Q: How does a binder grip a surface crowded with aromatic rings, which offer nonpolar faces but also carry polar groups, with an acidic side chain close by? That is the problem posed by this site on ClpS, the ATP-dependent Clp protease adapter protein from Actinomycetes.

The target sequence is: MTQPTSSPAPSEEQTSAPSWRTVVHDDPINLMSYVAWVFESYFGFDAMTANRLMMEVHTRGRAVVSSGSREAMETDVQAMHTYGLLATIEGDS

The starting binder, a nanobody, is: QVQLVESGGGMVQPGGSLRLSCAASGFSVSIFPMSWVRRAPGKGPEWVSTIMARGGSKSYADSVKGRFTISRDNAKNTLYLQMNSLKPEDTALYYCARMDFDIDTGPFEHWGQGTQVTVSS

Modelled complex:
Amino acid sequence: MTQPTSSPAPSEEQTSAPSWRTVVHDDPINLMSYVAWVFESYFGFDAMTANRLMMEVHTRGRAVVSSGSREAMETDVQAMHTYGLLATIEGDS
Amino acid sequence: QVQLVESGGGMVQPGGSLRLSCAASGFSVSIFPMSWVRRAPGKGPEWVSTIMARGGSKSYADSVKGRFTISRDNAKNTLYLQMNSLKPEDTALYYCARMDFDIDTGPFEHWGQGTQVTVSS
């Protein structure tokens, strides 16, 4: 889904351990420029990556913005909620 | 509602140390990148250091590398700047800053009132 991903280096299929994802969803309130700014500010993405993910949220209704341990993804989801974005955690089991 | 209050400044001799604190309220210091900025008398603002929200990576201006350390205590919601080997050119009013976003102006920095550091022989 995400290319390139915000996660630690993606490796060949991640079947050796469960992987969790943070998903940001489209919402009717937040400006696209704000969403991109949040992606840059919290995750540290460059402008190109942040805009691509923001466009994915806008055009596809959702984008995966990070992946990793359940605890790390719960932290990322809470951060997105703090910024006022809609976000959920998904398991990869 | 966002409030930043700096403290810990004072007068020290060259070679001395100080630790500045920035008490934050209205937001979590772990969620936003946080910076220290200083302003010497008669000069404009000079970026000193930043700690990133995710992963906590740290960066420093060349003039302070190896002498200053940025850190935070998430439980106390407080940002710190440990300043060692202080020099007279470090004399300045030190501010902590958070980036905010406004619909009309875009990104901007929110600053506290500052804490004065004076290094004199």

A: The binder meets this largely helical site with all three of its CDR loops. Every structure and binding effect here is computed, not measured in a laboratory. Numbering is sequential along each chain and follows no antibody scheme.

Q: The binder's Arg54, in CDR2, lies against the target's Tyr42 and Phe43 and forms a salt bridge with Asp76. With R54M, would you call the result a stronger or weaker binder?

A: Much weaker, by prediction, and the variant has no reliable bound position. Methionine keeps a long, flexible chain but has no charge, so the lost salt bridge is a likely cause.

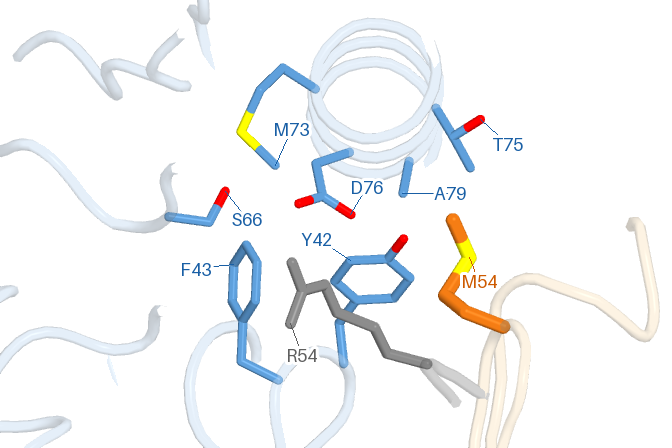
R54M is overlaid on the earlier pose near target Tyr42, Phe43 and Asp76, with the old side chain gray, the new one orange and target residues blue. Here and below, any dashes link polar atoms that lie close in one sampled model; the description keeps to bonds found in a majority of the models.

Q: In CDR3, Phe101 rests against the target's Ser33, Tyr34 and Trp37. Would you expect F101L to loosen the binder's hold?

A: Yes, the predicted hold loosens sharply, and no convincing complex emerges. Leucine is hydrophobic too, which suggests that this patch needs the broad, flat face of a ring.

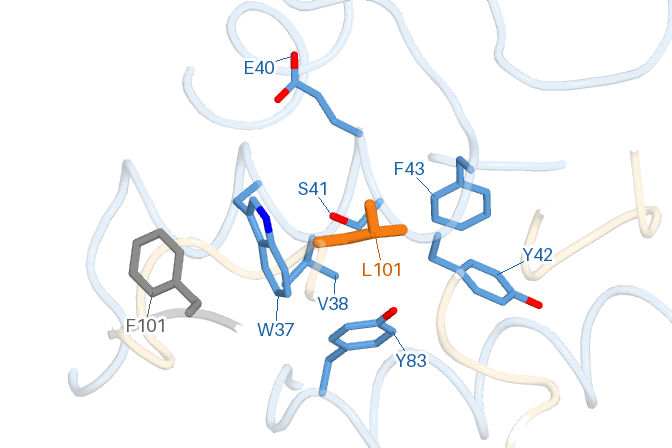
F101L is overlaid on the earlier pose near target Trp37, Ser41 and Tyr42.

Q: Describe the change in predicted affinity from F101Y, which adds a hydroxyl to that same ring.

A: It holds about steady, so the running best keeps phenylalanine. Tyrosine preserves the packing and adds a hydrogen bond to the target's Ser33. That bond may only repay the cost of taking the hydroxyl out of water.

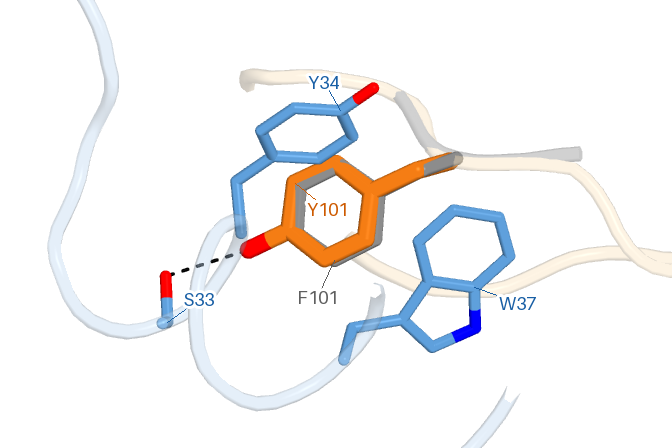
F101Y is shown with target Ser33, Tyr34 and Trp37.

Q: R54Y puts a ring where arginine meets the target's Tyr42, Phe43 and Asp76. Is that a stronger or weaker binder?

A: Far weaker in the prediction, with no dependable placement. Tyrosine can donate a hydrogen bond, but that apparently cannot replace a positive charge beside Asp76.

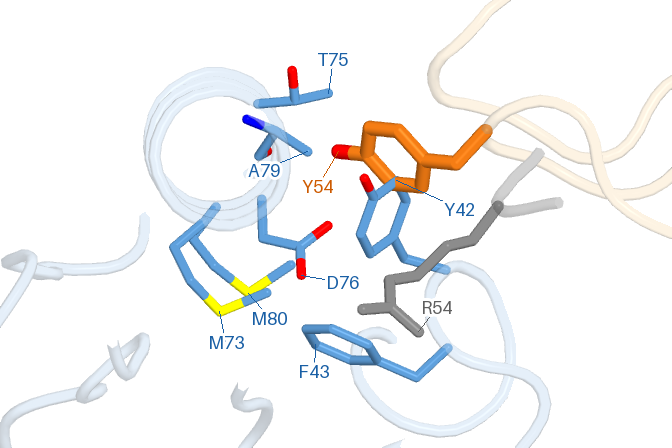
R54Y is overlaid on the earlier pose near target Tyr42, Phe43 and Asp76.

Q: Would F101D, replacing the ring against the target's Tyr34 and Trp37 with a short acid, loosen the hold?

A: Yes, the modelled hold is far looser, and the binder's position becomes uncertain. Aspartate probably leaves the aromatic patch uncovered while bringing a charge that is costly to bury.

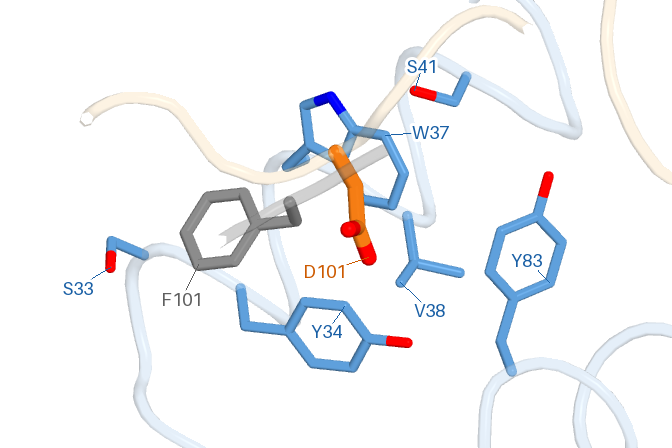
F101D is overlaid on the earlier pose near target Ser33, Tyr34 and Trp37.

Q: What happens to predicted affinity with R54F, which swaps the partner of the target's Asp76 for a nonpolar ring?

A: It falls steeply, and no clear binding arrangement remains. The target's Tyr42 and Phe43 might seem good company for phenylalanine, but the charge pair appears to matter more.

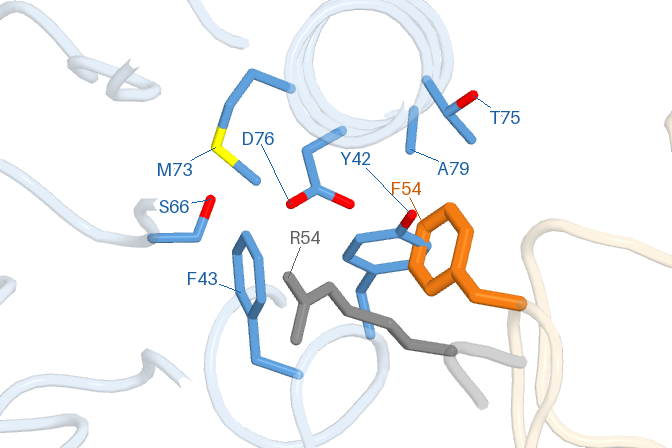
R54F is overlaid on the earlier pose near target Tyr42, Phe43 and Asp76.

Q: Ile103, in CDR3, leans on Leu31 in a target loop. Does I103M make a stronger or weaker binder?

A: Neither; predicted binding is comparable, and the substitution is not kept. Methionine also reaches Leu31, so this contact seems undemanding about side-chain shape.

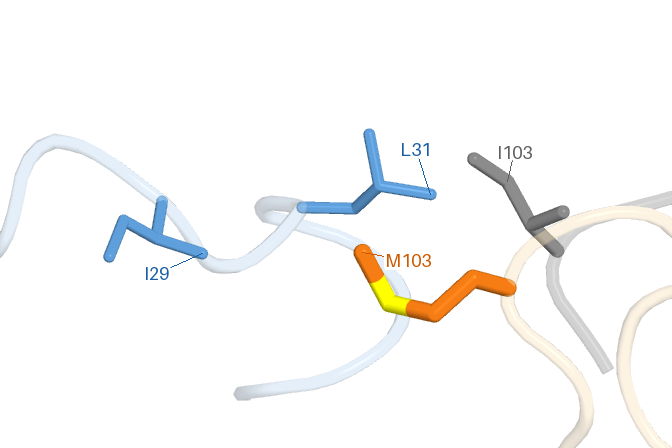
I103M is shown with target Ile29 and Leu31.

Q: F101H changes the ring that faces the target's Ser33, Tyr34 and Trp37. Would you expect a looser hold?

A: Yes, a much looser one is predicted, with no trustworthy set of contacts. Histidine is aromatic but smaller and more polar, so the patch seems to need a larger, more hydrophobic ring.

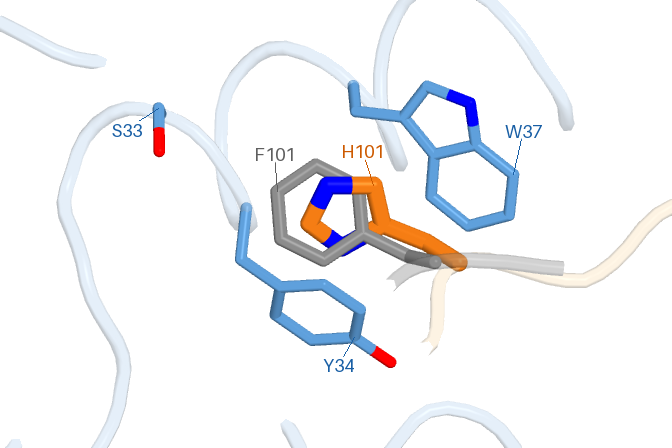
F101H is shown with target Ser33, Tyr34 and Trp37.

Q: Next door in CDR3, Asp100 only grazes the target's Trp37. How does D100H change predicted affinity?

A: It falls, and the binder cannot be placed with confidence. So faint a contact does not explain the loss; the acid may help shape the loop.

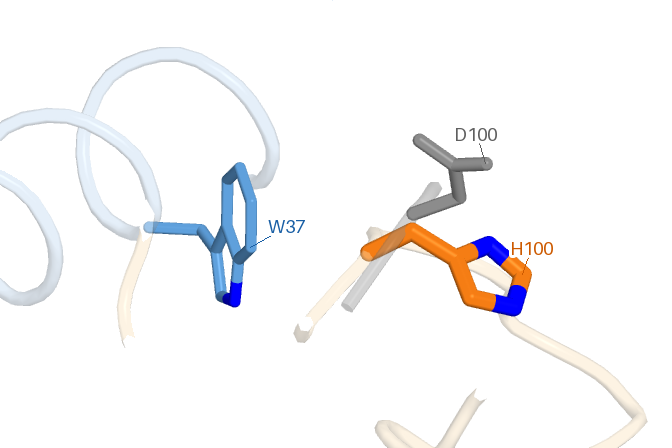
D100H is shown with target Trp37.

Q: In CDR1, Phe32 sits against the target's Tyr83. Would you call the F32K variant stronger or weaker?

A: Far weaker as computed, without a settled position on the target. Lysine presumably gives up ring-to-ring packing and puts a charge where a nonpolar surface fits better.

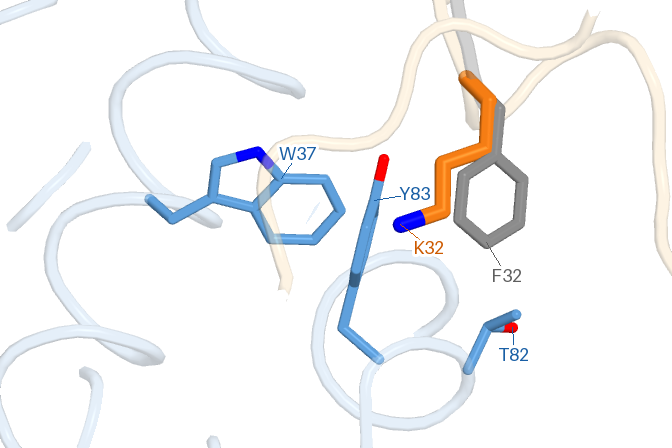
F32K is overlaid on the earlier pose near target Trp37, Thr82 and Tyr83.

Q: R54T shortens the side chain that spans the target's Tyr42, Phe43 and Asp76. Does the hold loosen?

A: Yes, the predicted loss is large, and the complex is poorly defined. Threonine has neither arginine's reach nor its charge. Flexible, aromatic and small polar replacements all fare badly, and their shared lack of a salt bridge is the simplest explanation.

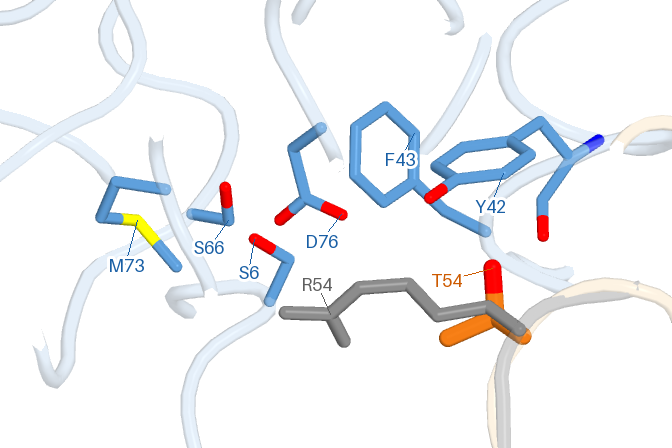
R54T is overlaid on the earlier pose near target Tyr42, Phe43 and Asp76.

Q: Ile31, in CDR1, contacts the target's Thr82 and Tyr83, with a backbone hydrogen bond to Tyr83. Describe the change in predicted affinity from I31V.

A: It rises, and this variant becomes the running best. Valine keeps those interactions and also touches the target's Ala79. Being one carbon smaller, it may let the loop settle more snugly against the helix.

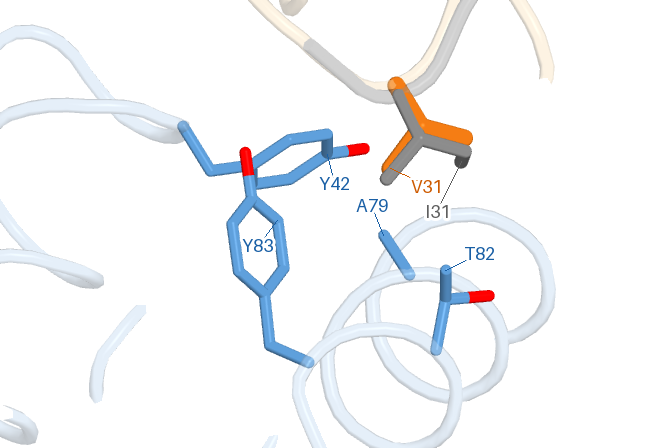
I31V is shown with target Ala79, Thr82 and Tyr83.

Q: With Val31 carried forward, consider P33Y in the same loop, where proline rests on the target's Ser41. Stronger or weaker?

A: Much weaker in the prediction, with no credible docking. Tyrosine may be too bulky for the space, and removing proline may also relax a useful loop shape.

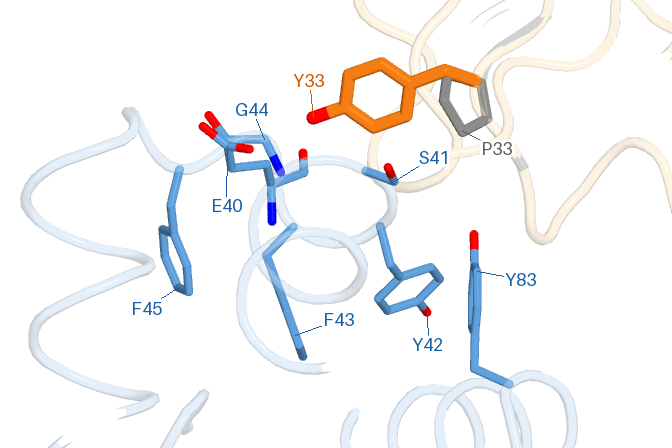
P33Y is overlaid on the earlier pose near target Glu40, Ser41 and Tyr42.

Q: On this running best, would F101D loosen the hold by exchanging the ring at the target's Ser33, Tyr34 and Trp37 for an acid?

A: Yes, the computed hold again loosens greatly, leaving the binding geometry unresolved. The gain in CDR1 apparently cannot offset the loss of aromatic packing in CDR3.

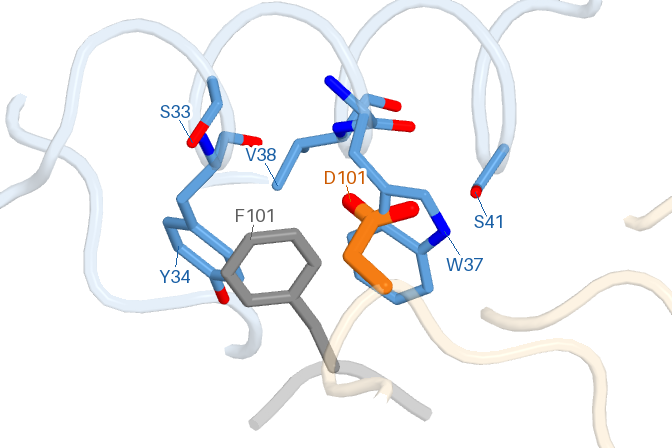
F101D is overlaid on the earlier pose near target Tyr34, Trp37 and Val38.

Q: What does I103P do to predicted affinity, given that the binder's isoleucine lies against the target's Leu31?

A: Predicted affinity rises, and Pro103 joins Val31 in the running best. Proline hardly reaches Leu31, so contacts do not explain the gain. Its ring restricts the backbone and may hold CDR3 in a shape suited to binding.

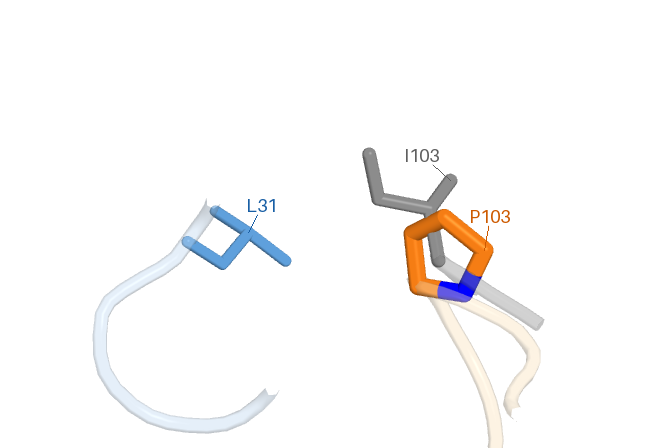
I103P is shown with target Leu31.

Q: In the running best, Met99 of CDR3 now only brushes the target's Trp37. Would M99E give a stronger or weaker binder?

A: Stronger, by prediction, and it is carried forward. Glutamate both lies against Trp37 and hydrogen-bonds to it, presumably through the indole NH, which may account for the gain. The improvement comes even though a backbone-to-backbone hydrogen bond between the binder's Arg54 and the target's Tyr42 disappears.

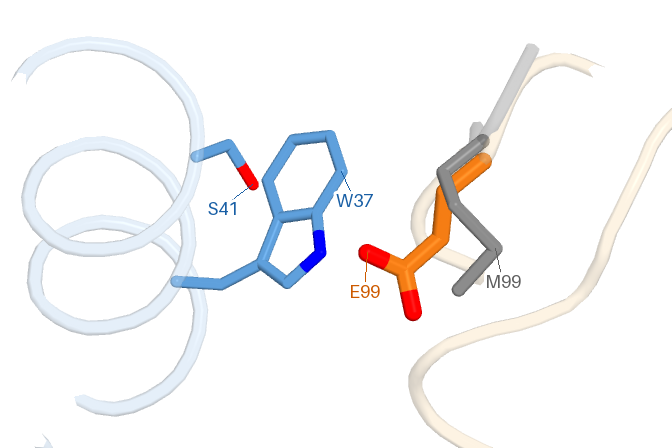
M99E is shown with target Trp37 and Ser41.

Q: The binder's Asp100 still makes only glancing contact with the target's Trp37. Would you expect D100E to loosen the hold?

A: No, the predicted hold is essentially unchanged, and aspartate stays. Glutamate touches Trp37 just as lightly. Together with the loss on changing to histidine, this suggests that negative charge matters here more than exact length.

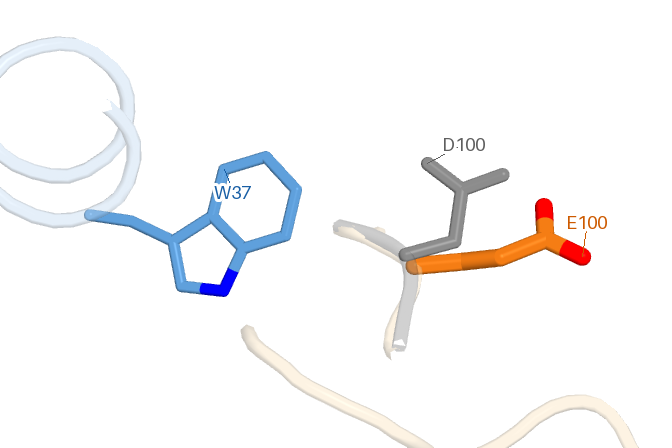
D100E is shown with target Trp37.

Q: Describe the change in predicted affinity from E99L, which replaces the glutamate that rests on the target's Trp37 and hydrogen-bonds to it.

A: It falls a long way, so Glu99 stays. Leucine scarcely meets Trp37, and its side chain cannot form the hydrogen bond. Both methionine and leucine trail glutamate, which suggests that this position suits a hydrogen-bond acceptor better than a purely hydrophobic group.

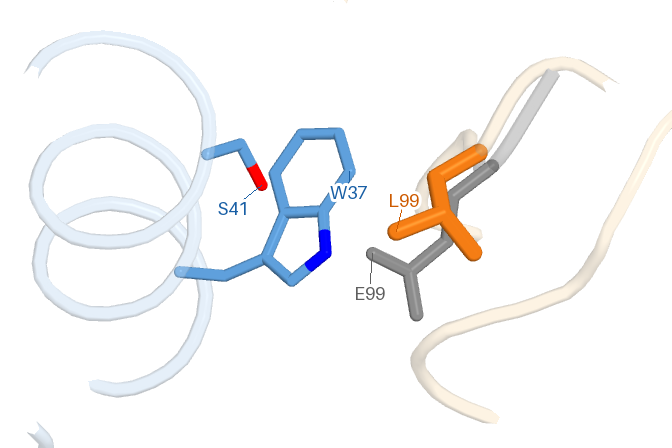
E99L is shown with target Trp37 and Ser41.

Q: Which design comes out best overall?

A: The one carrying I31V/M99E/I103P. It is predicted to bind far better than the starting nanobody, and its interface is modelled with confidence.

Its sequence is: QVQLVESGGGMVQPGGSLRLSCAASGFSVSVFPMSWVRRAPGKGPEWVSTIMARGGSKSYADSVKGRFTISRDNAKNTLYLQMNSLKPEDTALYYCAREDFDPDTGPFEHWGQGTQVTVSS

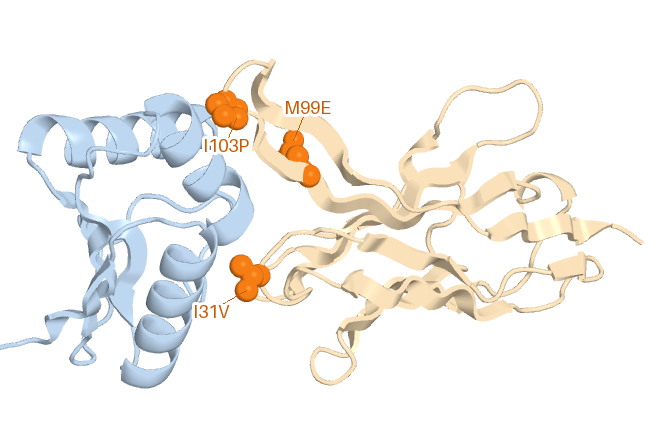
The whole final complex is shown with the target pale blue, the binder pale orange and the I31V/M99E/I103P side chains as orange spheres.

Q: What, then, does this target want from a binder?

A: The predictions favor arginine at binder position 54, lying along the target's Tyr42 and Phe43 and pairing with Asp76. They also favor phenylalanine or tyrosine at 101 to cover the target's Ser33, Tyr34 and Trp37, and glutamate at 99 to hydrogen-bond to that same tryptophan. In CDR1, they favor a compact valine at 31 against the target's Ala79, Thr82 and Tyr83, phenylalanine at 32 against Tyr83, and proline at 33 against Ser41.

Proline at binder position 103 and either acid at 100 suit the models despite making little contact, perhaps by shaping CDR3. The binder's Ala53 and Pro107 touch the target's Tyr42 and Trp37 respectively, but no variant tests them.

The predictions argue against uncharged replacements at 54; leucine, histidine or aspartate at 101; lysine at 32; a bulky ring at 33; histidine at 100; and leucine at 99. On this aromatic surface, they favor ring packing combined with polar partners for the target's Asp76 and Trp37.